Researcher: What surface does this 69-residue minibinder cover on its target, a CheW-like domain-containing protein from Halomonas?

The target sequence: MATVALVAFEVGSTPYALDARFVHTMAHTPNVSRQIRANALLMAPAVGRLPSHWLTLKDAHGAWQLGVAGNVHLTTLAATQLHPLPPLLKARTHPALCGIGWREDQTPCLLLDGAKLAYPEALTWLSSSDLTAEP

The starting binder: HLSKAERKKQRKMNKFLIKPFTQYADDKYKINMLLLKHNGEPTEENKQKVLKEYKENKAAVAEFAAESQ

This is the structural model for those sequences.
């Protein structure tokens, strides 16, 4: 059976998952300057929690780190449990959102394509900001 | 033609999607307005461009919700 190992986390109340093969390390503290909180990357407000884990990813410019709050866990879905995003929604969201993961007895999650996740070089001030916490 | 079980599953998935995509549209609007202020280009033209994107994003979610009937 074809399966995918996923790193699962929440941003606000929304569950996301990312193929674990794109996550090179996880740590409780960041160690590179190219770092950003997941809420800022995904254009979501901060939830008043500091990141509990920093995921190390790579893009064309090298390593970067994504800060996630709350619990981070590994899970496995079968390929048949992965669904495409509806086209109307896909055209109007972050380019790295690629699908929906759904195990029937659980809440679905939004799937991120690790090959399309990149550090937002032009928006580096978002990496140090709490701006999404302001009204 | 979808079976009864397949329609129920599709409705549940569609219901799941509406909230996070609505929130994304709303939050992106707020952040993009802050980006205009931060970058020093909060012209009326740039504000209207951000508002237009917001309205289009909200309309897409509304259209998806209507099609999901």
């Amino acid at each position: 059976m074809a399966t995918v190992a996923l790193v699962a986390f929440e941003v606000g109340s929304t569950p996301y998952a990312l193929d674990a093969r794109f996550v090179h390390t996880m740590a409780h503290t960041p160690n590179v300057s190219r770092q950003i909180r997941a809420n800022a990357l995904l254009m979501a407000p901060a939830v008043g929690r500091l990141p509990s884990h920093w995921l190390t990813l790579k893009d064309a410019h090298g390593a970067w780190q994504l800060g996630v709050a709350g619990n981070v866990h590994l899970t496995t879905l079968a390929a048949t449990q992965l669904h495409p995003l509806p086209p109307l929604l896909k055209a109007r969201t972050h380019p790295a959102l690629c699908g929906i993961g759904w195990r029937e007895d659980q809440t679905p999650c939004l799937l991120l394509d690790g090959a399309k996740l990149a550090y937002p070089e032009a928006l580096t001030w978002l990496s140090s900001s709490d701006l999404t916490a302001e009204p | 033609h979808l079976s009864k079980a397949e329609r129920k599953k599709q409705r549940k998935m569609n219901k799941f999607l509406i909230k996070p995509f609505t929130q994304y549209a709303d939050d992106k609007y707020k952040i993009n307005m802050l980006l205009l202020k931060h970058n020093g280009e909060p012209t009326e033209e740039n504000k209207q461009k951000v508002l237009k994107e917001y309205k289009e994003n909200k309309a897409a979610v509304a259209e998806f919700a209507a099609e999901s009937q």

Modeller: A largely hydrophobic one. The binder's first helix runs from target Trp102, past Leu89 and Met43, to Trp125, while its second lies against target Leu88 and Arg92. Structures and outcomes here are all computed, not measured.

Researcher: The first trial is p.Leu17Trp + p.His38Tyr + p.Asn57Tyr. Binder Leu17 touches target Pro86, Leu89 and Ile100, while His38 meets target Trp125 and Asn57 target Arg92. Does it bind more or less avidly?

Modeller: Far less avidly, the prediction suggests. No reliable pose emerges, and no single change can be blamed.

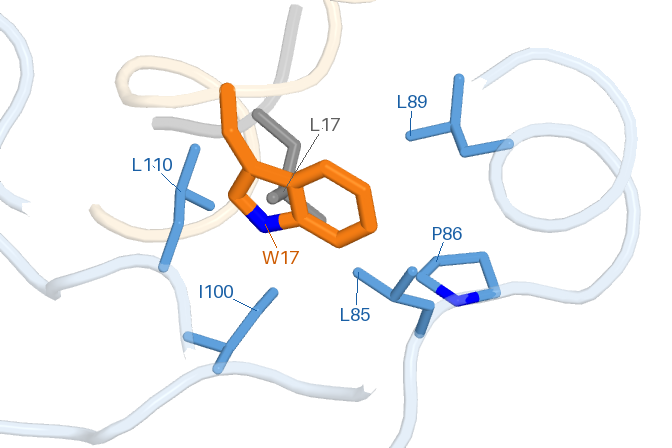
Binder p.Leu17Trp near target Pro86, Leu89 and Ile100, with the old side chain gray, the new orange and target residues blue. The close-ups each come from a single predicted structure, whose polar contacts are dashed; a bond that most other predictions lack is treated as absent in the text.

Researcher: Categorise p.Gln23Ile, where the glutamine grazes target Thr14.

Modeller: Strongly affinity-reducing, as predicted. The binder's placement becomes uncertain, which so faint a contact doesn't explain.

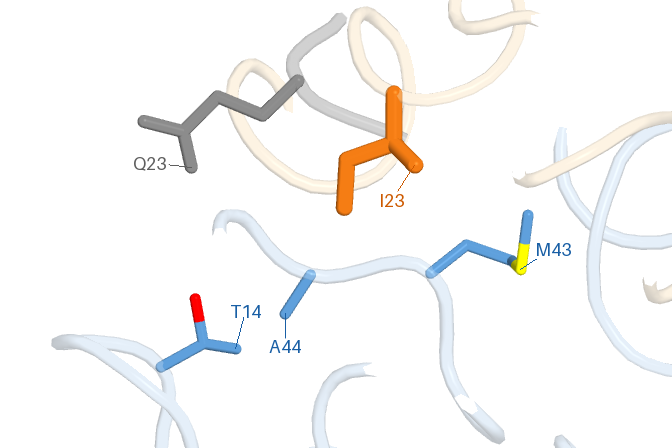
Binder p.Gln23Ile near target Thr14, Met43 and Ala44.

Researcher: Evaluate p.Asn57Trp, replacing the asparagine against target Arg92.

Modeller: Predicted affinity drops sharply, with no dependable pose. The bulky indole may not fit beside that arginine.

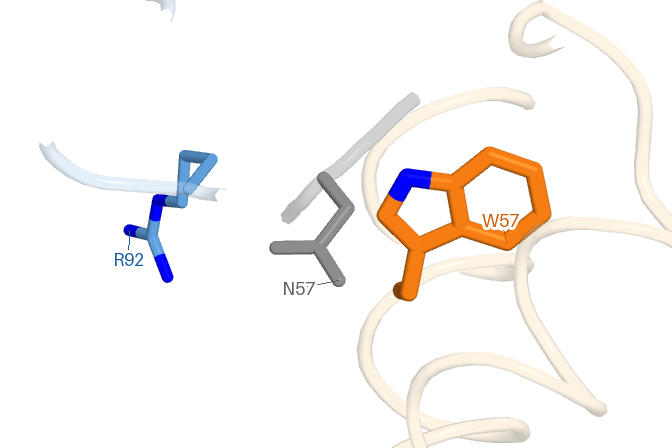
Binder p.Asn57Trp, overlaid on the earlier pose, beside target Arg92.

Researcher: Does p.Gln23Ser, shrinking the side chain by target Thr14, tighten or loosen binding?

Modeller: It loosens modelled binding greatly and leaves the pose unresolved. Since a small polar replacement also loses, isoleucine's hydrophobicity is unlikely to be the whole explanation.

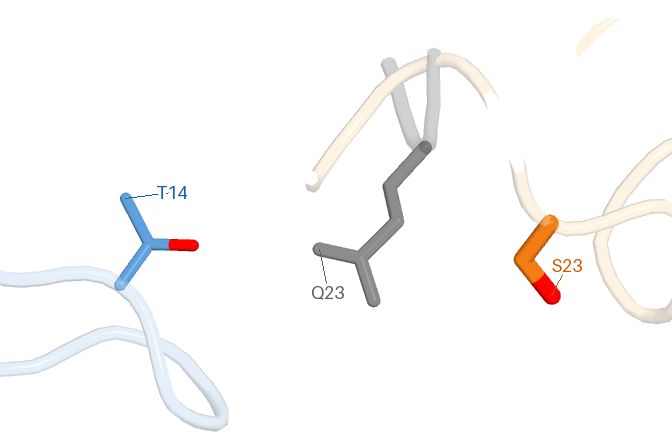
Binder p.Gln23Ser, overlaid on the earlier pose, beside target Thr14.

Researcher: How would you class p.His38Tyr + p.Glu63Tyr? The originals rest on target Trp125 and Leu88, respectively.

Modeller: As strongly affinity-reducing in the prediction. Without a trustworthy pose, contacts can't show which tyrosine is responsible.

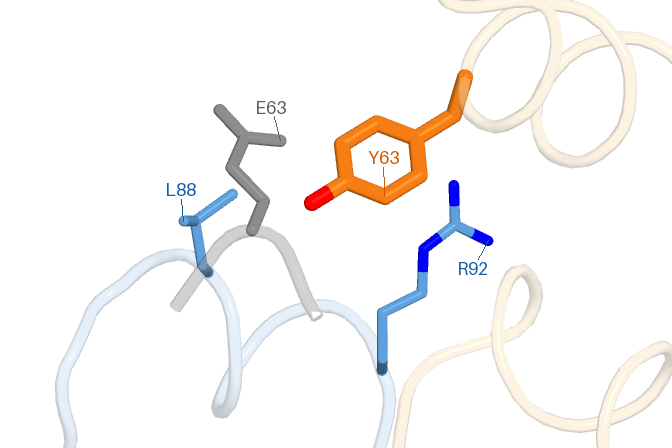
Binder p.Glu63Tyr, overlaid on the earlier pose, near target Leu88 and Arg92.

Researcher: What does p.Met13Asn do to affinity? The methionine nestles among target His83, Ile100 and Trp102.

Modeller: Computed affinity falls steeply, and the binder has no clear placement. Short, polar asparagine probably cannot cover that hydrophobic patch.

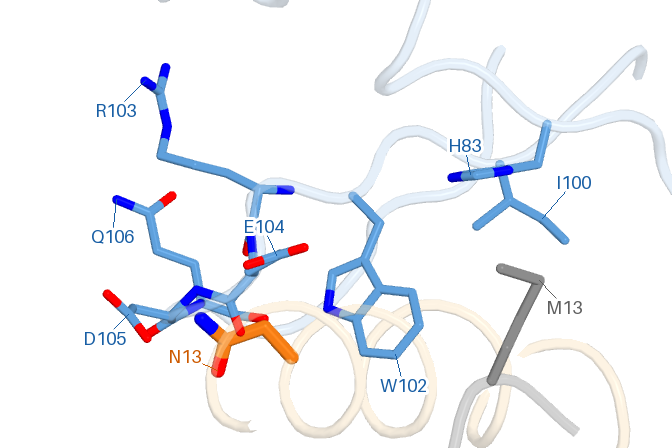
Binder p.Met13Asn, overlaid on the earlier pose, near target His83, Ile100 and Trp102.

Researcher: Binder Phe21 contacts target Leu85, Leu89, Thr93, Leu97 and Leu110. Is binding more or less avid after p.Phe21Met?

Modeller: Much less avid, by prediction, with no settled pose. Methionine is hydrophobic too, so this leucine-rich site may need the ring's size and rigidity.

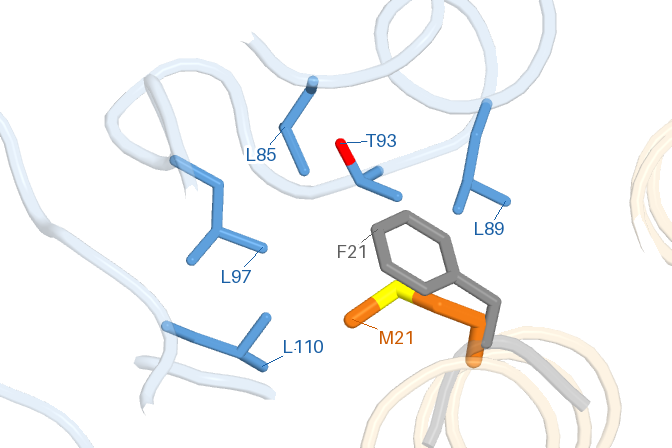
Binder p.Phe21Met among target Leu85, Leu89, Thr93, Leu97 and Leu110.

Researcher: Categorise p.Val61Trp, where the valine just brushes target Leu89.

Modeller: Affinity-reducing, as computed. Tryptophan finds no lasting contact. Binder Phe64 gains target Leu88, but binder Glu63 loses it, and binder Glu56 loses its salt bridge to target Arg92. The added bulk may nudge the second helix.

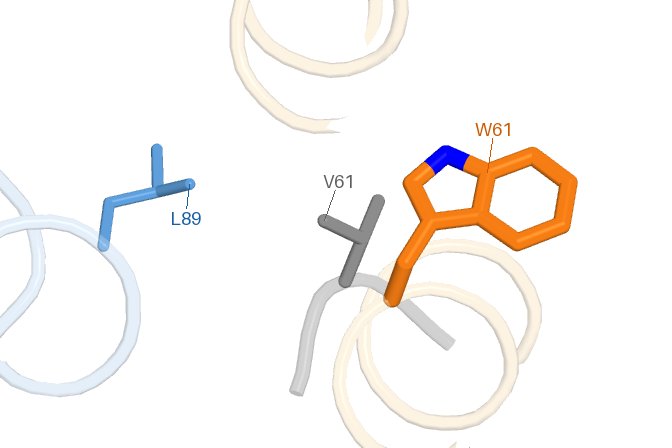
Binder p.Val61Trp beside target Leu89.

Researcher: Evaluate p.Leu35Glu. The leucine lies against target Leu123 and Trp125.

Modeller: Predicted affinity increases, so this replaces the starting design as the current lead. Glutamate keeps both contacts, and binder Ile31 gains target Leu126. Glutamate's methylenes plausibly preserve the packing while its carboxylate reaches water.

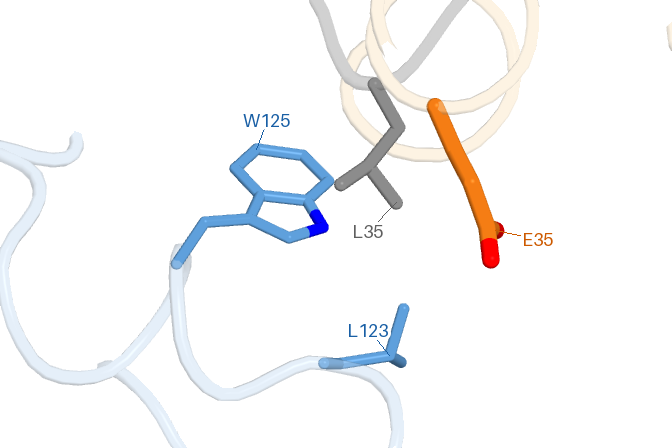
Binder p.Leu35Glu beside target Leu123 and Trp125.

Researcher: Is binding stronger or weaker with p.Leu17Phe + p.Glu63Gly + p.Phe64Ser? The original leucine and phenylalanine share target Pro86 and Leu89, and the glutamate meets target Leu88.

Modeller: Far weaker, in the prediction, and no pose is credible. Crowding, a glycine-loosened helix or lost aromatic packing could each contribute.

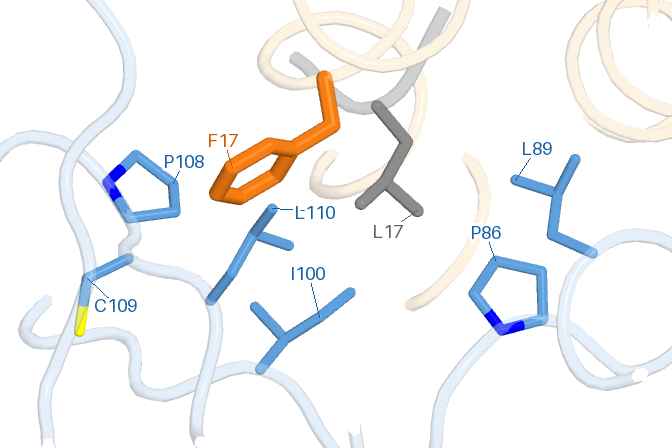
Binder p.Leu17Phe near target Pro86, Leu89 and Ile100.

Researcher: Classify p.Pro20Tyr + p.Asn32Asp. The proline touches target Leu110, and the asparagine has no regular partner.

Modeller: Affinity-enhancing, as modelled, and both join the current lead. Tyrosine contacts target Thr14, Leu97 and Leu110 and hydrogen-bonds to target Tyr16, while aspartate stays off the interface. Added packing or removing a proline from the helix may help, but neither change is isolated.

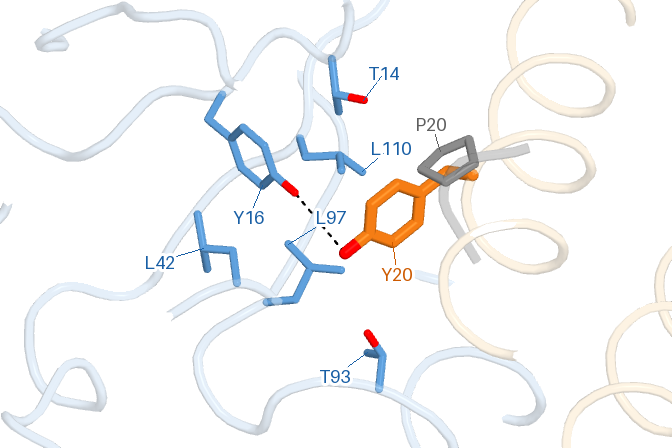
Binder p.Pro20Tyr near target Thr14, Tyr16, Leu97 and Leu110.

Researcher: What is the effect of p.Asp27Ile + p.His38Tyr? The aspartate skims target Met43, Ala44 and Pro45, and the histidine leans on target Trp125.

Modeller: Expected affinity decreases greatly. Isoleucine packs against that same stretch, but tyrosine meets target Leu126 instead, the binder shifts, and its Tyr20 loses the hydrogen bond. Every variant with p.His38Tyr so far fares badly, which casts suspicion on it, though it never appears alone.

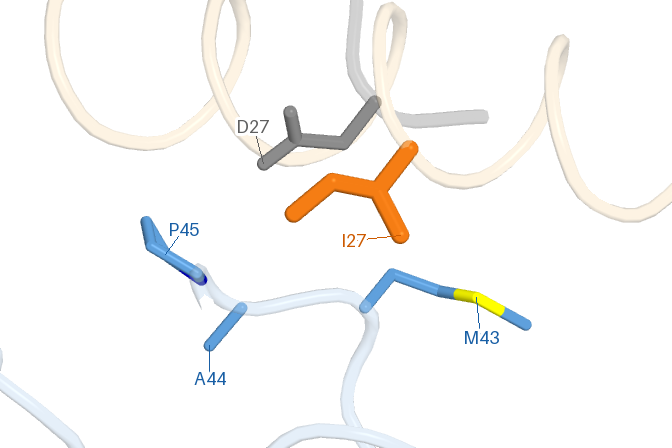
Binder p.Asp27Ile beside target Met43, Ala44 and Pro45.

Researcher: Take p.Tyr20Pro + p.Glu35Leu + p.Asn57Asp. The tyrosine bonds to target Tyr16, the glutamate touches target Leu123 and Trp125, and the asparagine meets target Arg92. More or less avid?

Modeller: Less avid, the prediction says. Aspartate gains a salt bridge to the arginine and leucine keeps glutamate's contacts, but proline retains only target Thr14. The reversions may outweigh any benefit from the bridge.

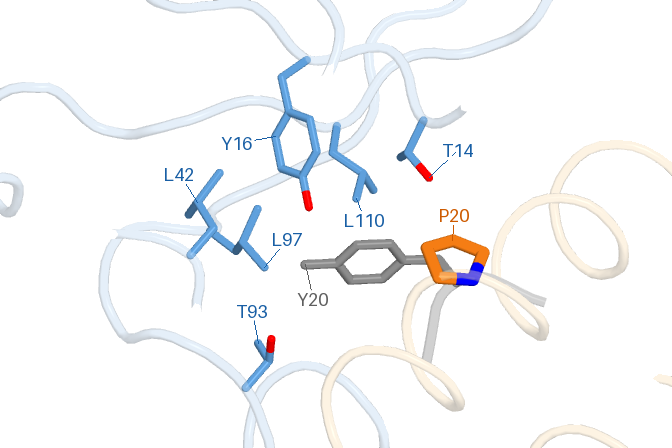
Binder p.Tyr20Pro near target Thr14, Tyr16, Leu97 and Leu110.

Researcher: Categorise p.Gln23Ile on the current lead, where the glutamine grazes target Pro45.

Modeller: Predicted to be affinity-reducing. Isoleucine holds no steady contact. Glutamine favors helices more than isoleucine or serine does, which might explain what the contacts don't.

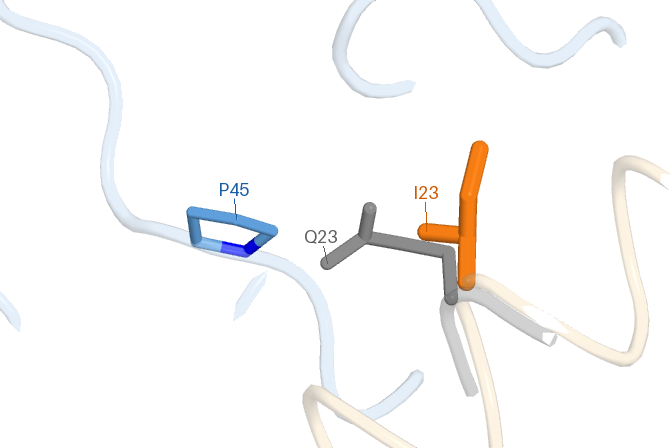
Binder p.Gln23Ile beside target Pro45.

Researcher: Evaluate p.Tyr20Ala + p.Asp27Gln + p.Glu63Met. The tyrosine sits by target Thr14, Tyr16, Leu97 and Leu110, the aspartate skims target Met43 through Pro45, and the glutamate touches target Leu88.

Modeller: Computed affinity increases, making this the current lead. Glutamine packs against that loop and hydrogen-bonds to target Leu131's backbone, while binder Lys30 gains a bond to target Asp130's backbone. Methionine keeps target Leu88, and alanine hardly reaches the target. Glutamine's length may help, though the credit can't be divided, and the tyrosine's contacts appear dispensable here.

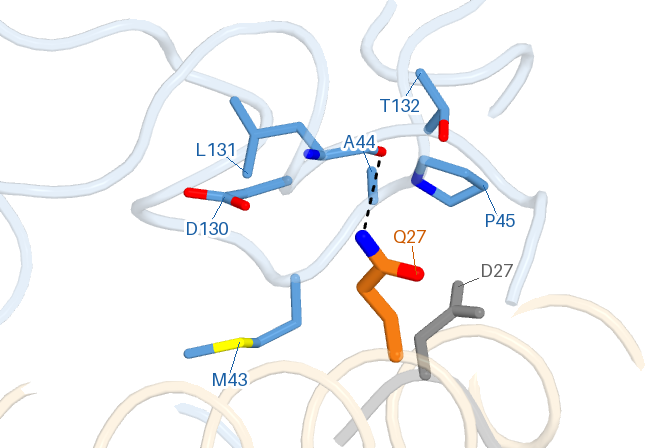
Binder p.Asp27Gln near target Met43, Ala44, Pro45 and Leu131.

Researcher: Does p.Gln23Glu + p.Gln27Asn + p.Glu35Leu bind more or less avidly? Binder Gln23 brushes target Gly12, Met43 and Pro45, binder Gln27 makes that backbone bond, and binder Glu35 touches target Trp125.

Modeller: Less avidly, as modelled. The new glutamate remains peripheral and leucine regains target Leu123. Asparagine, probably too short, loses the bond to target Leu131, and binder Lys9 and Lys12 lose hydrogen bonds too. Any of these losses could matter.

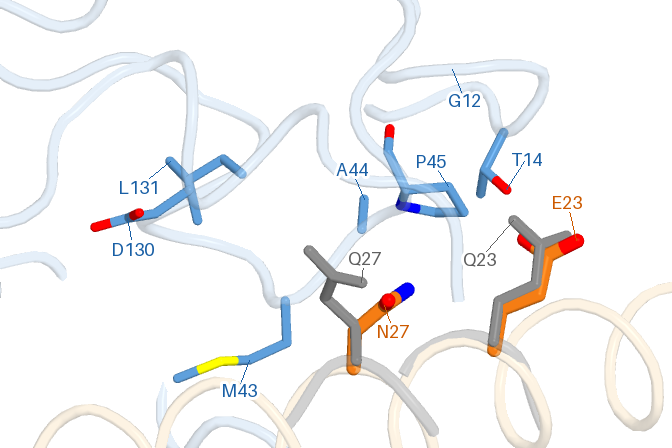
Binder p.Gln27Asn + p.Gln23Glu near target Thr14, Met43, Pro45 and Leu131.

Researcher: Categorise p.Glu35Val, replacing the glutamate against target Trp125.

Modeller: About affinity-neutral in the prediction, so the current lead stays. Valine keeps that contact, though binder Leu34 loses it. A negative charge therefore seems unnecessary here.

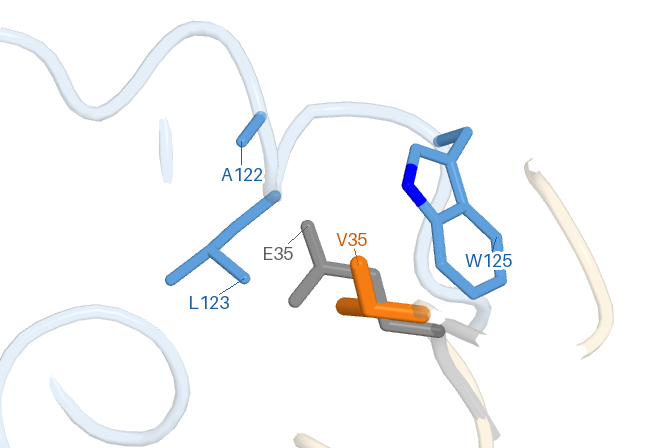
Binder p.Glu35Val near target Ala122, Leu123 and Trp125.

Researcher: Which design is best overall?

Modeller: The one carrying p.Pro20Ala + p.Asp27Gln + p.Asn32Asp + p.Leu35Glu + p.Glu63Met. It is predicted to bind far better than the start, with a confidently modelled interface.

Its sequence: HLSKAERKKQRKMNKFLIKAFTQYADQKYKIDMLELKHNGEPTEENKQKVLKEYKENKAAVAMFAAESQ

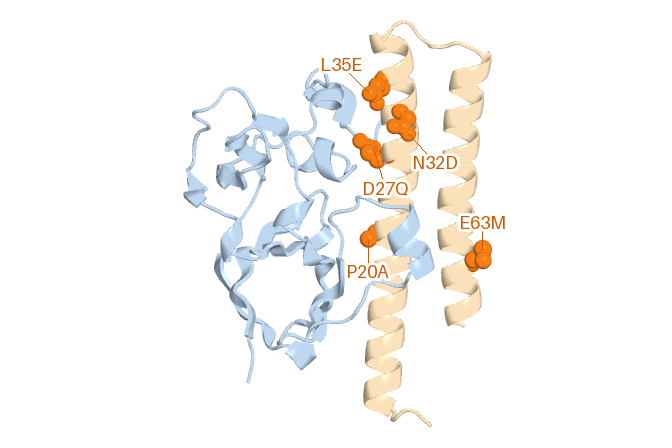
The final complex, with the target pale blue, the binder pale orange and side chains that differ from the start as orange spheres.

Researcher: What does this target want from a binder?

Modeller: The predictions favor a hydrophobic center: binder Met13 against target Ile100 and Trp102, binder Phe16 against target Pro108 through Leu110, and binder Leu17, Phe21 and Phe64 around target Leu89. Binder Tyr24 and Ile31 extend that packing over target Met43.

Around this, they favor long polar side chains, with binder Gln27 and Lys30 reaching backbone near the target's C-terminus and binder Glu56 pairing with target Arg92. Within the binder, they support keeping Gln23 and His38, with glutamate or valine at 35. Alanine and tyrosine both feature in improved designs at 20, so being rid of proline may matter most there.

They argue against asparagine at 13, methionine at 21, isoleucine or serine at 23, tryptophan at 57 or 61 and, less certainly, tyrosine at 38.